# Side-chain swaps in a minibinder against a Sphingomonas JAB domain protein

The starting design is a 94-residue minibinder that lays two helices against its target, a JAB domain-containing protein from Sphingomonas. All structures here are predicted, and every outcome is inferred from them rather than measured.

Target sequence: MKLAISSCVIELVQSASKQARPNEACGLLFGTTDRIGRATIAANVAPDPRRHFEIDPAALFVALRAERAGGERLAGYWHSHPSGIARPSATDLAMAAPDGRLWLIEADGELTAWRAPASPGDTFRPVDWVID

Starting binder: SKEIEKEEKEAEKKLKDYKKQAKERMKRIKKAQKKIKKYAKEGEKGKEKVEQQSGFIISALRAIVLHYLLILSEFLEIKEKKKEEELRKKLGLN

The predicted pose of the binder on its target:
């Protein structure tokens, strides 16, 4: 089955990405393995936010703690590339945790989906998706 | 319980993977430090490149610290679950 992404998620990501230019916008994705129904916007605390994203650690701790307590599943992350390239950058590959989580990448309104490496040495794998 | 033991094993695997990734990040940091020394000798022409490499180093160090803190938090929660399970057994609760 293809990954389904809610239109509300798509609209939030596109709007936040546009508003953040020339910086990368970023945030969290919530849902199941098959469907992303909610996204949040997180502060980008990277030292160079035009070229990299770093999700505010407080947001990550809260989301992971809530998930472990039986709350909504943290499915992954999203961020934007003001560069116009909707694919993982070399920096994205270098910084990604080997957690196999979903990454959505926005560039100029285009959204692409990827699975992060599950182990060190693996790379991002593209994911086909549809609007739900 | 078996559920807690499974969580602990999964957390241990995450820690092993994060240690391996941290070593790779340290190698890239050292490479960036060498580039900074090179670019600093270029004066004004090298200034932007020094800033880009410095930003990379800071981000890489933050990633190392963040990932270890996230996994430490997970281990602390597992420890709390074990203590709660032991107390419930002593008190005859479920």
């Amino acid at each position: 089955m293809k990954l389904a992404i809610s239109s509300c998620v798509i609209e939030l990501v596109q709007s936040a990405s546009k508003q953040a230019r020339p910086n990368e916008a970023c945030g969290l994705l919530f849902g199941t393995t098959d469907r992303i129904g909610r996204a949040t916007i997180a502060a980008n605390v990277a030292p160079d936010p035009r070229r990299h994203f770093e999700i505010d650690p407080a947001a990550l701790f809260v989301a992971l703690r809530a998930e472990r307590a039986g709350g909504e599943r943290l499915a992954g992350y999203w961020h934007s590339h003001p560069s116009g390239i909707a694919r993982p950058s070399a920096t994205d590959l270098a910084m990604a945790a080997p957690d196999g989580r979903l990454w959505l990448i926005e560039a100029d309104g285009e959204l692409t989906a990827w699975r992060a490496p599950a182990s060190p040495g693996d790379t991002f794998r593209p994911v086909d998706w549809v609007i739900d | 319980s078996k559920e807690i033991e499974k969580e602990e094993k999964e957390a241990e695997k995450k820690l092993k993977d994060y240690k391996k990734q941290a070593k790779e990040r340290m190698k890239r940091i050292k490479k960036a430090q060498k580039k900074i020394k090179k670019y600093a000798k270029e004066g004004e022409k090298g200034k932007e490149k020094v800033e880009q490499q410095s930003g990379f180093i800071i981000s890489a160090l933050r990633a190392i610290v963040l990932h270890y803190l996230l996994i430490l938090s997970e281990f602390l929660e597992i420890k709390e679950k074990k203590k709660e399970e032991e107390l419930r057994k002593k008190l005859g609760l479920n």

The binder's first helix follows the target's Ala94 to Pro98 stretch and reaches its Pro120. On this helix, Gln21 and Arg25 hydrogen-bond to the target backbone. The second helix rests Phe56 against target Met95, and Leu70 against target Phe61 and Leu64. It also supplies salt bridges, from binder Glu48, Arg62 and Glu77 to target Arg51, Glu54 and Arg68, respectively.

Each variant is built on and compared with the template, meaning the best design so far.

## Arg25Glu + Arg62Ala

Arg25Glu + Arg62Ala is predicted to bind worse, so the start remains the template. There, Arg25 hydrogen-bonds to the backbone of target Ala94 and Met95, and Arg62 pairs with target Glu54. Glutamate cannot donate those bonds and alanine cannot form a salt bridge. Either loss may matter, but the variant has no reliable placement to inspect.

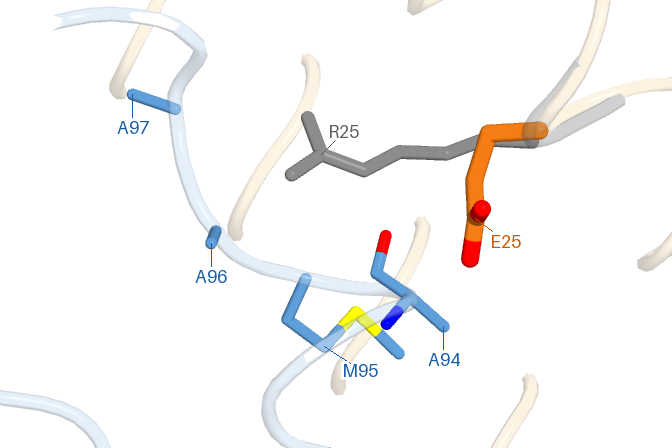
Arg25Glu overlaid on the template's pose near target Ala94 to Ala97, with the old side chain gray, the new one orange and target residues blue. Only one of the repeated predictions is pictured each time, with dashes for its possible hydrogen bonds; only those that persist from model to model count as bonds in the text.

## Ser59Met

Ser59Met is predicted to bind far better and is carried forward. Serine only grazes the target, whereas methionine nestles among target Ala46, His52, Thr91 and Met95, probably filling an underused hollow. Nearby contacts shift too: binder Phe56 moves from target Met95 to Thr91, and binder Glu51 gains a salt bridge to target Arg51.

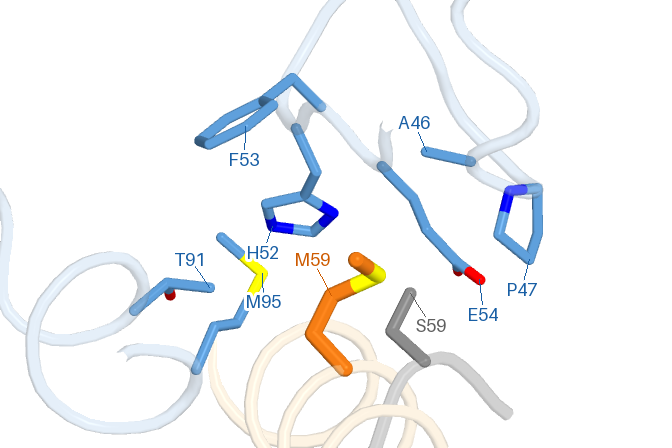
Ser59Met among target Ala46, His52, Thr91 and Met95.

## Phe56Asn

The calculation disfavors Phe56Asn. The template's ring lies against target Thr91 and Ala94, while asparagine instead hydrogen-bonds to Thr91. That bond apparently does not repay the lost nonpolar contact, perhaps because polar groups must give up water to pair.

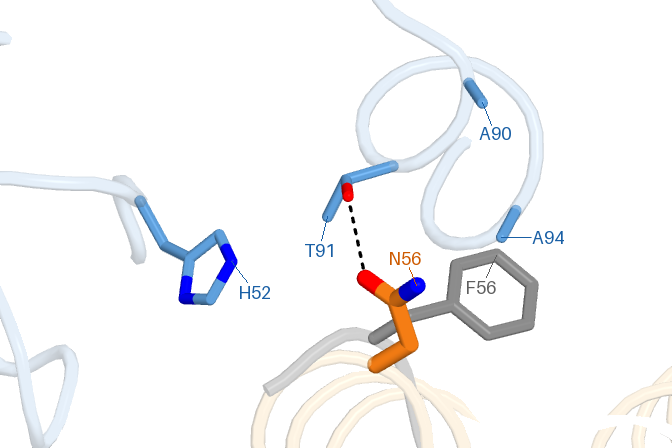
Phe56Asn beside target Ala90, Thr91 and Ala94.

## Gln21Trp + Glu77Asp

Gln21Trp + Glu77Asp leaves predicted binding about the same, and the template stands. Tryptophan preserves the hydrogen bond to the backbone of target Ala96, and trades contact with target Pro120 for Ala96 and Ala97. Aspartate preserves the salt bridges to target Arg65 and Arg68. Both swaps keep the original polar role, which may explain the tie.

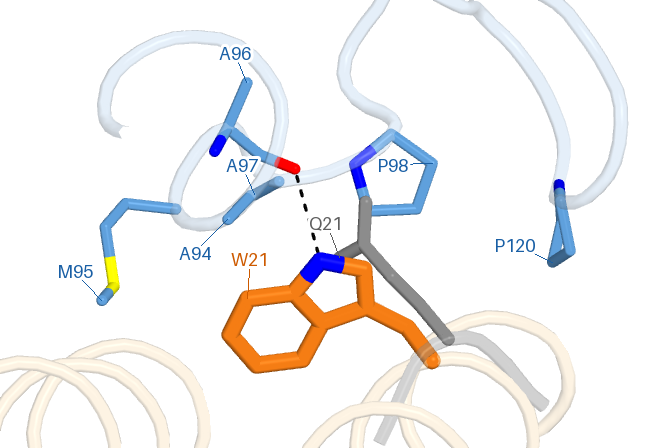
Gln21Trp with target Ala96, Ala97, Pro98 and Pro120.

## Ile58Trp

Ile58Trp is predicted to destabilize the complex greatly. Isoleucine only brushes target Pro47, so lost contact hardly explains this. The bulky indole may not fit, although the variant's position is too uncertain to show a clash.

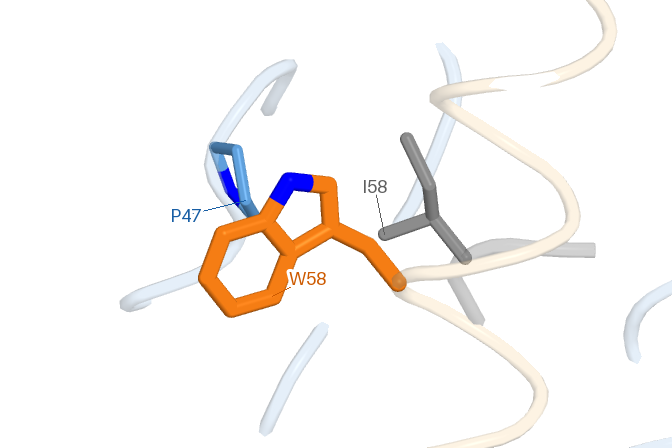
Ile58Trp next to target Pro47.

## Met59Val + Leu70Phe

With Met59Val + Leu70Phe, predicted binding is far worse, and no dependable arrangement emerges. Valine lacks methionine's reach toward target Ala46 and His52, while phenylalanine puts a rigid ring where leucine meets target Phe61 and Leu64. This pair alone cannot apportion the blame.

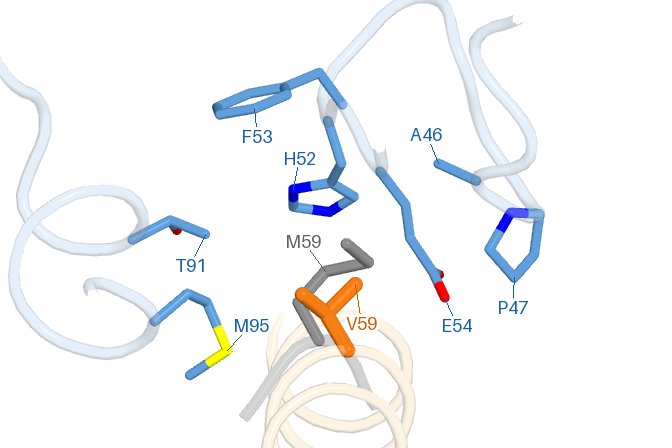
Met59Val amid target Ala46, His52, Thr91 and Met95.

## His67Leu + Glu77Ser

His67Leu + Glu77Ser is strongly disfavored by the calculation. In the template, His67 hydrogen-bonds to the backbone of target Met95, and Glu77 pairs with target Arg65 and Arg68. The variant cannot be placed reliably, plausibly because leucine's side chain offers no hydrogen bond and serine no charge.

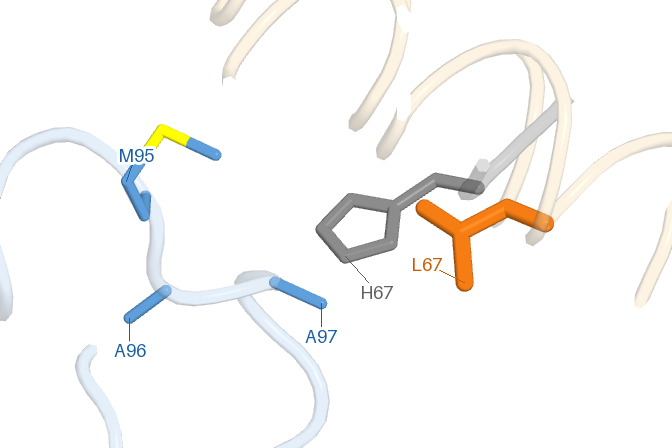
His67Leu beside target Met95, Ala96 and Ala97.

## Met59Val

Met59Val alone is predicted to bind far worse, with no trustworthy fit to the target. This swap could therefore account for the earlier result with Leu70Phe. Valine seems a poor substitute in the hollow between target His52 and Met95, though the contacts do not reveal why.

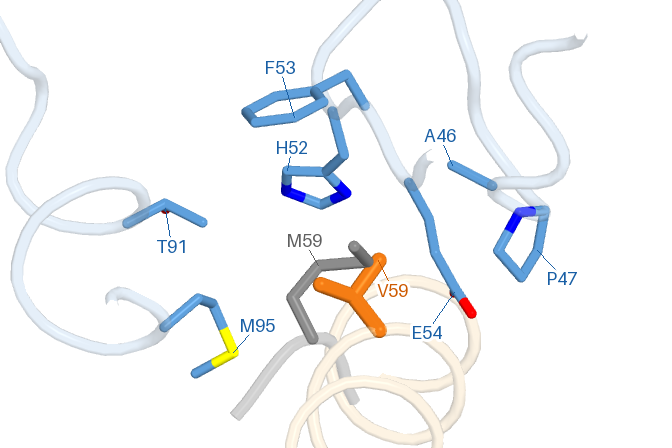
Met59Val with target Ala46, His52, Thr91 and Met95 around it.

## Arg25Trp + Met59Asn

Arg25Trp + Met59Asn is predicted to destabilize the complex severely, leaving its geometry unresolved. Tryptophan is unlikely to reproduce arginine's hydrogen bonds to the target backbone from Ala94 to Ala96. Asparagine brings a polar amide to the partly nonpolar site that methionine occupies. Either could be responsible.

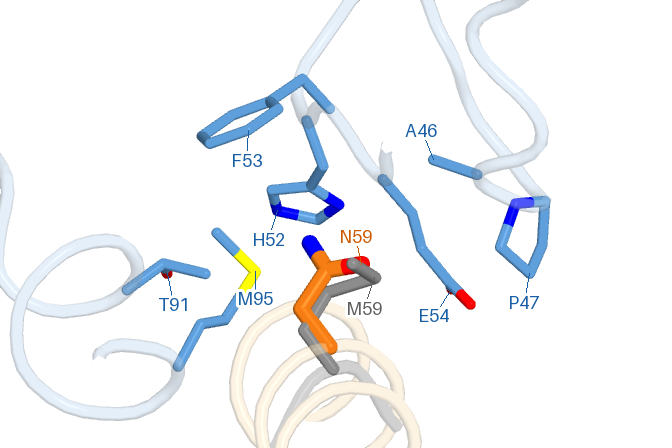
Met59Asn overlaid on the template's pose, near target Ala46, His52, Thr91 and Met95.

## Ala63Val

The calculation heavily disfavors Ala63Val. The binder's alanine sits directly against target Met95, and valine is only slightly larger. No firm placement results, but the likely reading is that the helix lies too close here to admit a branched side chain.

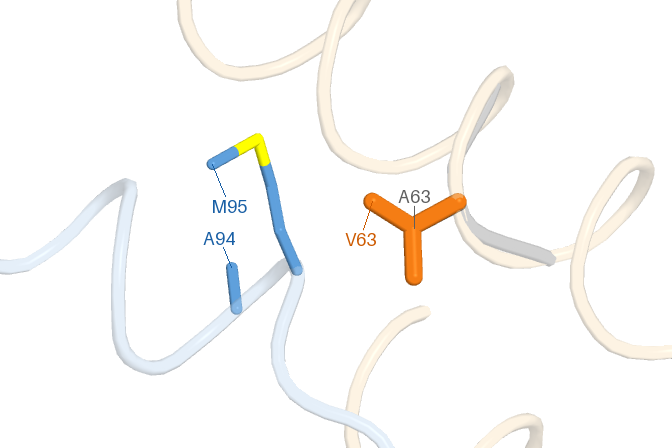
Ala63Val superimposed on the template's pose beside target Ala94 and Met95.

## Lys20Arg + Phe56Gly

Lys20Arg + Phe56Gly is predicted to bind far worse, and its orientation is uncertain. Arginine keeps lysine's charge beside target Pro120. Glycine removes the ring that covers target Thr91 and Ala94 and tends to loosen helices, making it the likelier cause, though an unproven one.

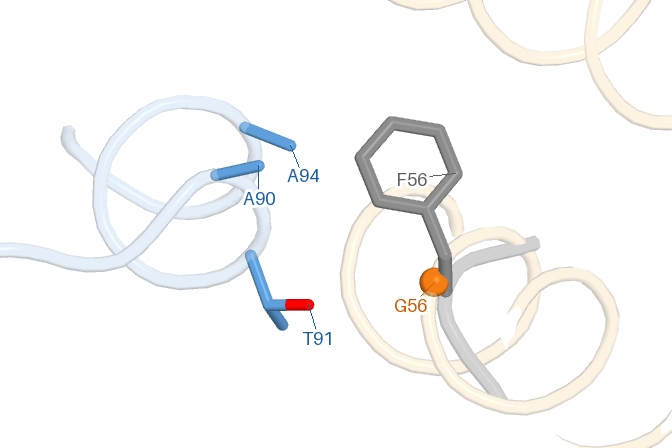
Phe56Gly laid onto the template's pose by target Ala90, Thr91 and Ala94.

## Lys20Trp + Phe56Gln

For Lys20Trp + Phe56Gln, the prediction is much worse binding, without a well-defined complex. An amide again replaces the ring facing target Thr91 and Ala94, echoing Phe56Asn. Tryptophan's bulk near target Pro120 may add a cost of its own.

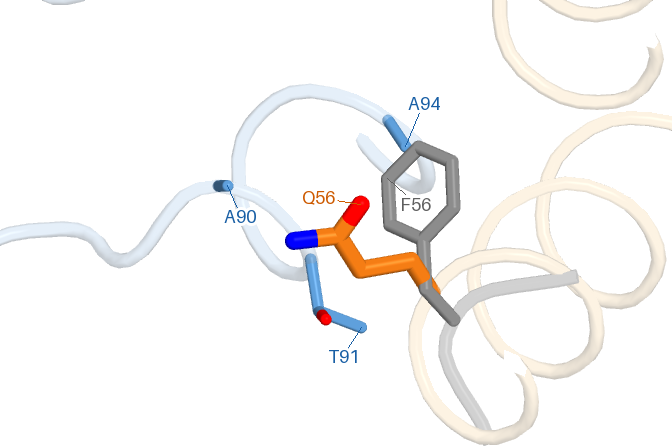
Phe56Gln overlaid on the template's pose with target Ala90, Thr91 and Ala94.

## Arg62Lys + Leu70Trp

Arg62Lys + Leu70Trp is sharply disfavored by the calculation. Lysine retains the charge that pairs with target Glu54, but has a different reach. Tryptophan may crowd target Phe61 and Leu64, where leucine fits. Without a credible model of the complex, both ideas remain conjecture.

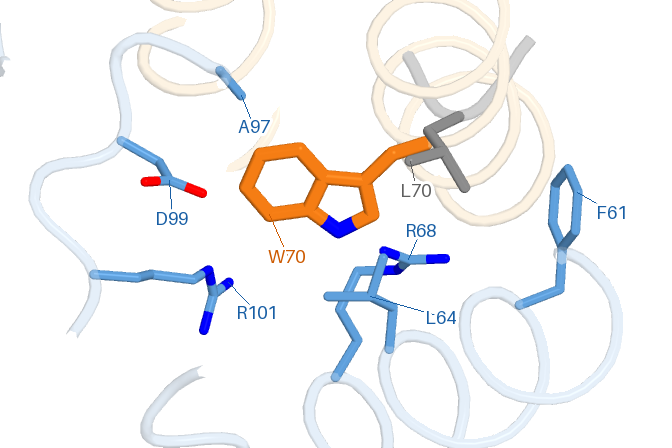
Leu70Trp laid onto the template's pose near target Phe61, Leu64 and Arg68.

## Gln21Lys + Glu74Pro

Gln21Lys + Glu74Pro is predicted to bind far worse and finds no convincing placement. In the template, Gln21 hydrogen-bonds to the backbone of target Ala96, and Glu74 leans on target Arg68. Lysine may not preserve that bond, and proline, which lacks a backbone NH, may distort the second helix.

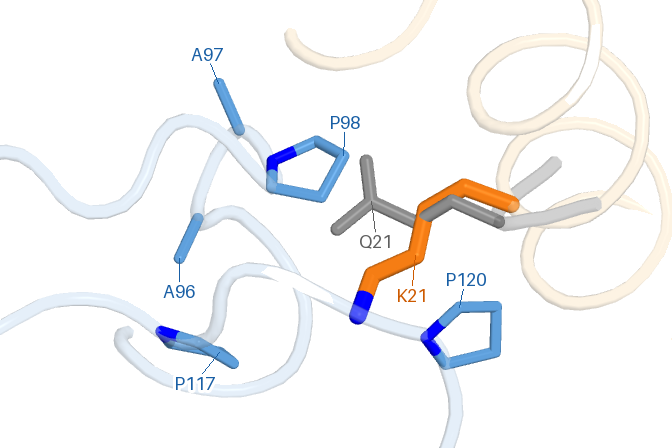
Gln21Lys near target Ala96, Pro98 and Pro120.

## Arg25Asn + Gln52Glu

Arg25Asn + Gln52Glu is predicted to stabilize the complex and becomes the template. Asparagine keeps the backbone hydrogen bond to target Ala94 but loses those to Met95 and Ala96. Elsewhere, binder Tyr18, Arg28 and Glu77 gain packing against target Ala97, Ala94 and Arg65, respectively. Glu52, like the glutamine before it, only skims target Arg51, though its charge may attract that residue. Neither swap can be credited alone.

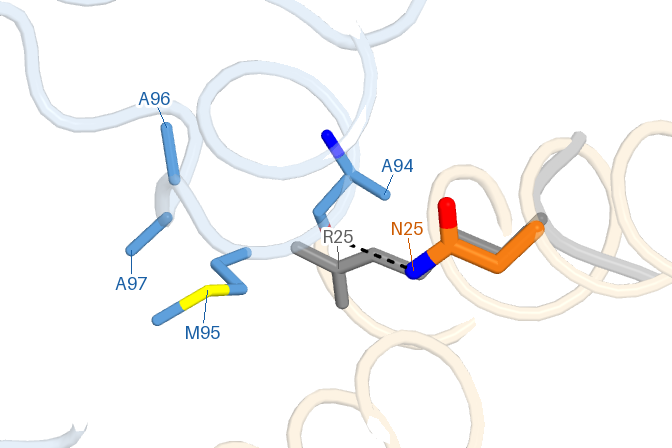
Arg25Asn alongside target Ala94 to Ala97.

## Arg62Met + Leu70Trp

Arg62Met + Leu70Trp is predicted to bind much worse, with no reliable docking arrangement. Methionine gives up the salt bridge to target Glu54, and tryptophan replaces a leucine nestled against target Leu60, Phe61 and Leu64. Leu70Trp is shared with an earlier large predicted loss, which casts suspicion on it.

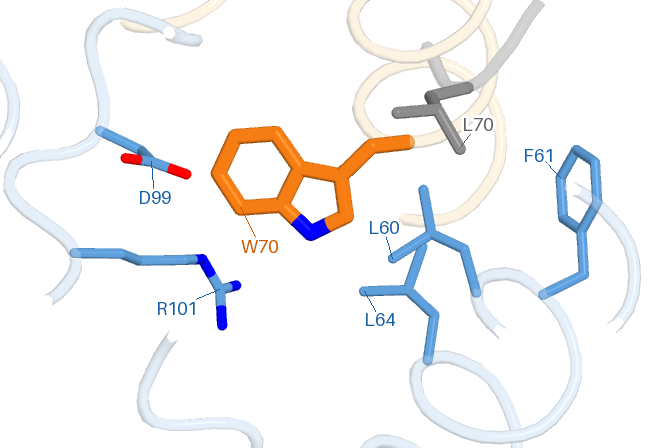
Leu70Trp facing target Leu60, Phe61 and Leu64.

## Met59Thr

Met59Thr makes little difference to predicted binding, so methionine stays. Threonine keeps contact with target Thr91 and Met95 but loses Ala46 and His52, while binder Arg62 gains packing against target Glu54. A long side chain is evidently not essential. Threonine resembles valine in size and branching, and the contacts do not explain their different outcomes; the hydroxyl or the changed template might matter.

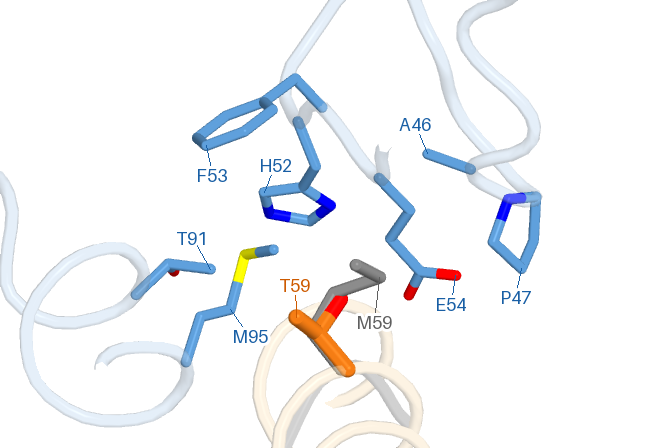
Met59Thr among target Ala46, His52, Thr91 and Met95.

## Glu24Ile + Arg62Met

The calculation favors Glu24Ile + Arg62Met, and both swaps are kept. Glu24 has no lasting target contact, whereas isoleucine meets target Pro120. Methionine lies along target Pro47 and Glu54 without arginine's salt bridge, and binder Glu48 loses its bridge to target Arg51. Added nonpolar contact may outweigh these losses, though each swap's share is unknown. The result also points to Leu70Trp as the problem in its earlier pairing with Arg62Met.

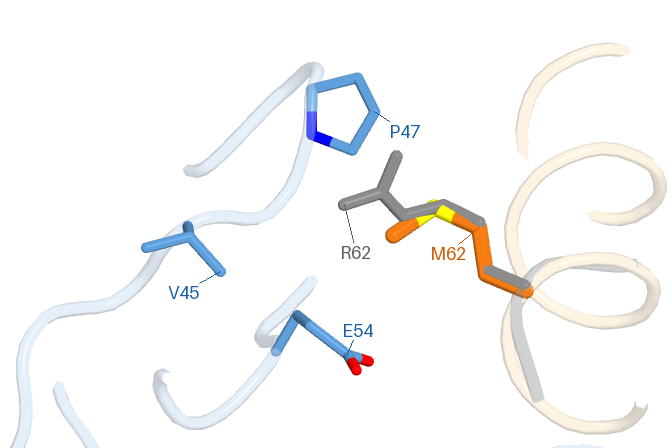
Arg62Met beside target Val45, Pro47 and Glu54.

## Glu24Ile + Arg25Asn + Gln52Glu + Ser59Met + Arg62Met

Together these swaps give the best design of the series, which is predicted to bind far better than the start through a confidently modelled interface.

Final binder: SKEIEKEEKEAEKKLKDYKKQAKINMKRIKKAQKKIKKYAKEGEKGKEKVEEQSGFIIMALMAIVLHYLLILSEFLEIKEKKKEEELRKKLGLN

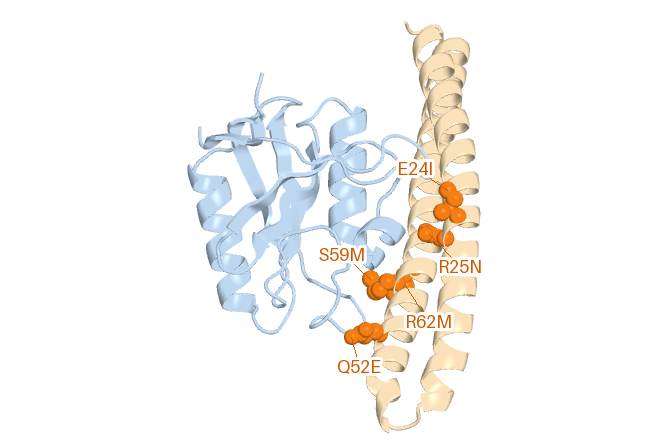
The whole final complex, with the target pale blue, the binder pale orange and side chains that differ from the start as orange spheres.

## What this target wants from a binder

The predictions favor a closely fitted, largely nonpolar face on the binder's second helix. Around target Thr91, Ala94 and Met95, that means phenylalanine at binder position 56, methionine or threonine at 59, and a small alanine at 63. Leu70 suits the target's Leu60, Phe61 and Leu64 patch. Position 62 need not be charged, since methionine is favored there when combined with Ile24, which meets target Pro120.

The favored designs also offer hydrogen bonds to the target backbone from Ala94 to Ala96, through binder Gln21, Asn25 and His67. Tryptophan appears able to serve at 21. Acidic side chains at binder positions 74 and 77 complement the target's Arg65 and Arg68 patch, and binder Glu51 pairs with target Arg51.

The clearest things to avoid in the binder are valine at 59 or 63, tryptophan at 58 and asparagine at 56, each disfavored alone. With less certainty, because they come only in pairs, the predictions also argue against tryptophan at 70, glycine or glutamine at 56, proline at 74, and removing His67 together with the charge at 77.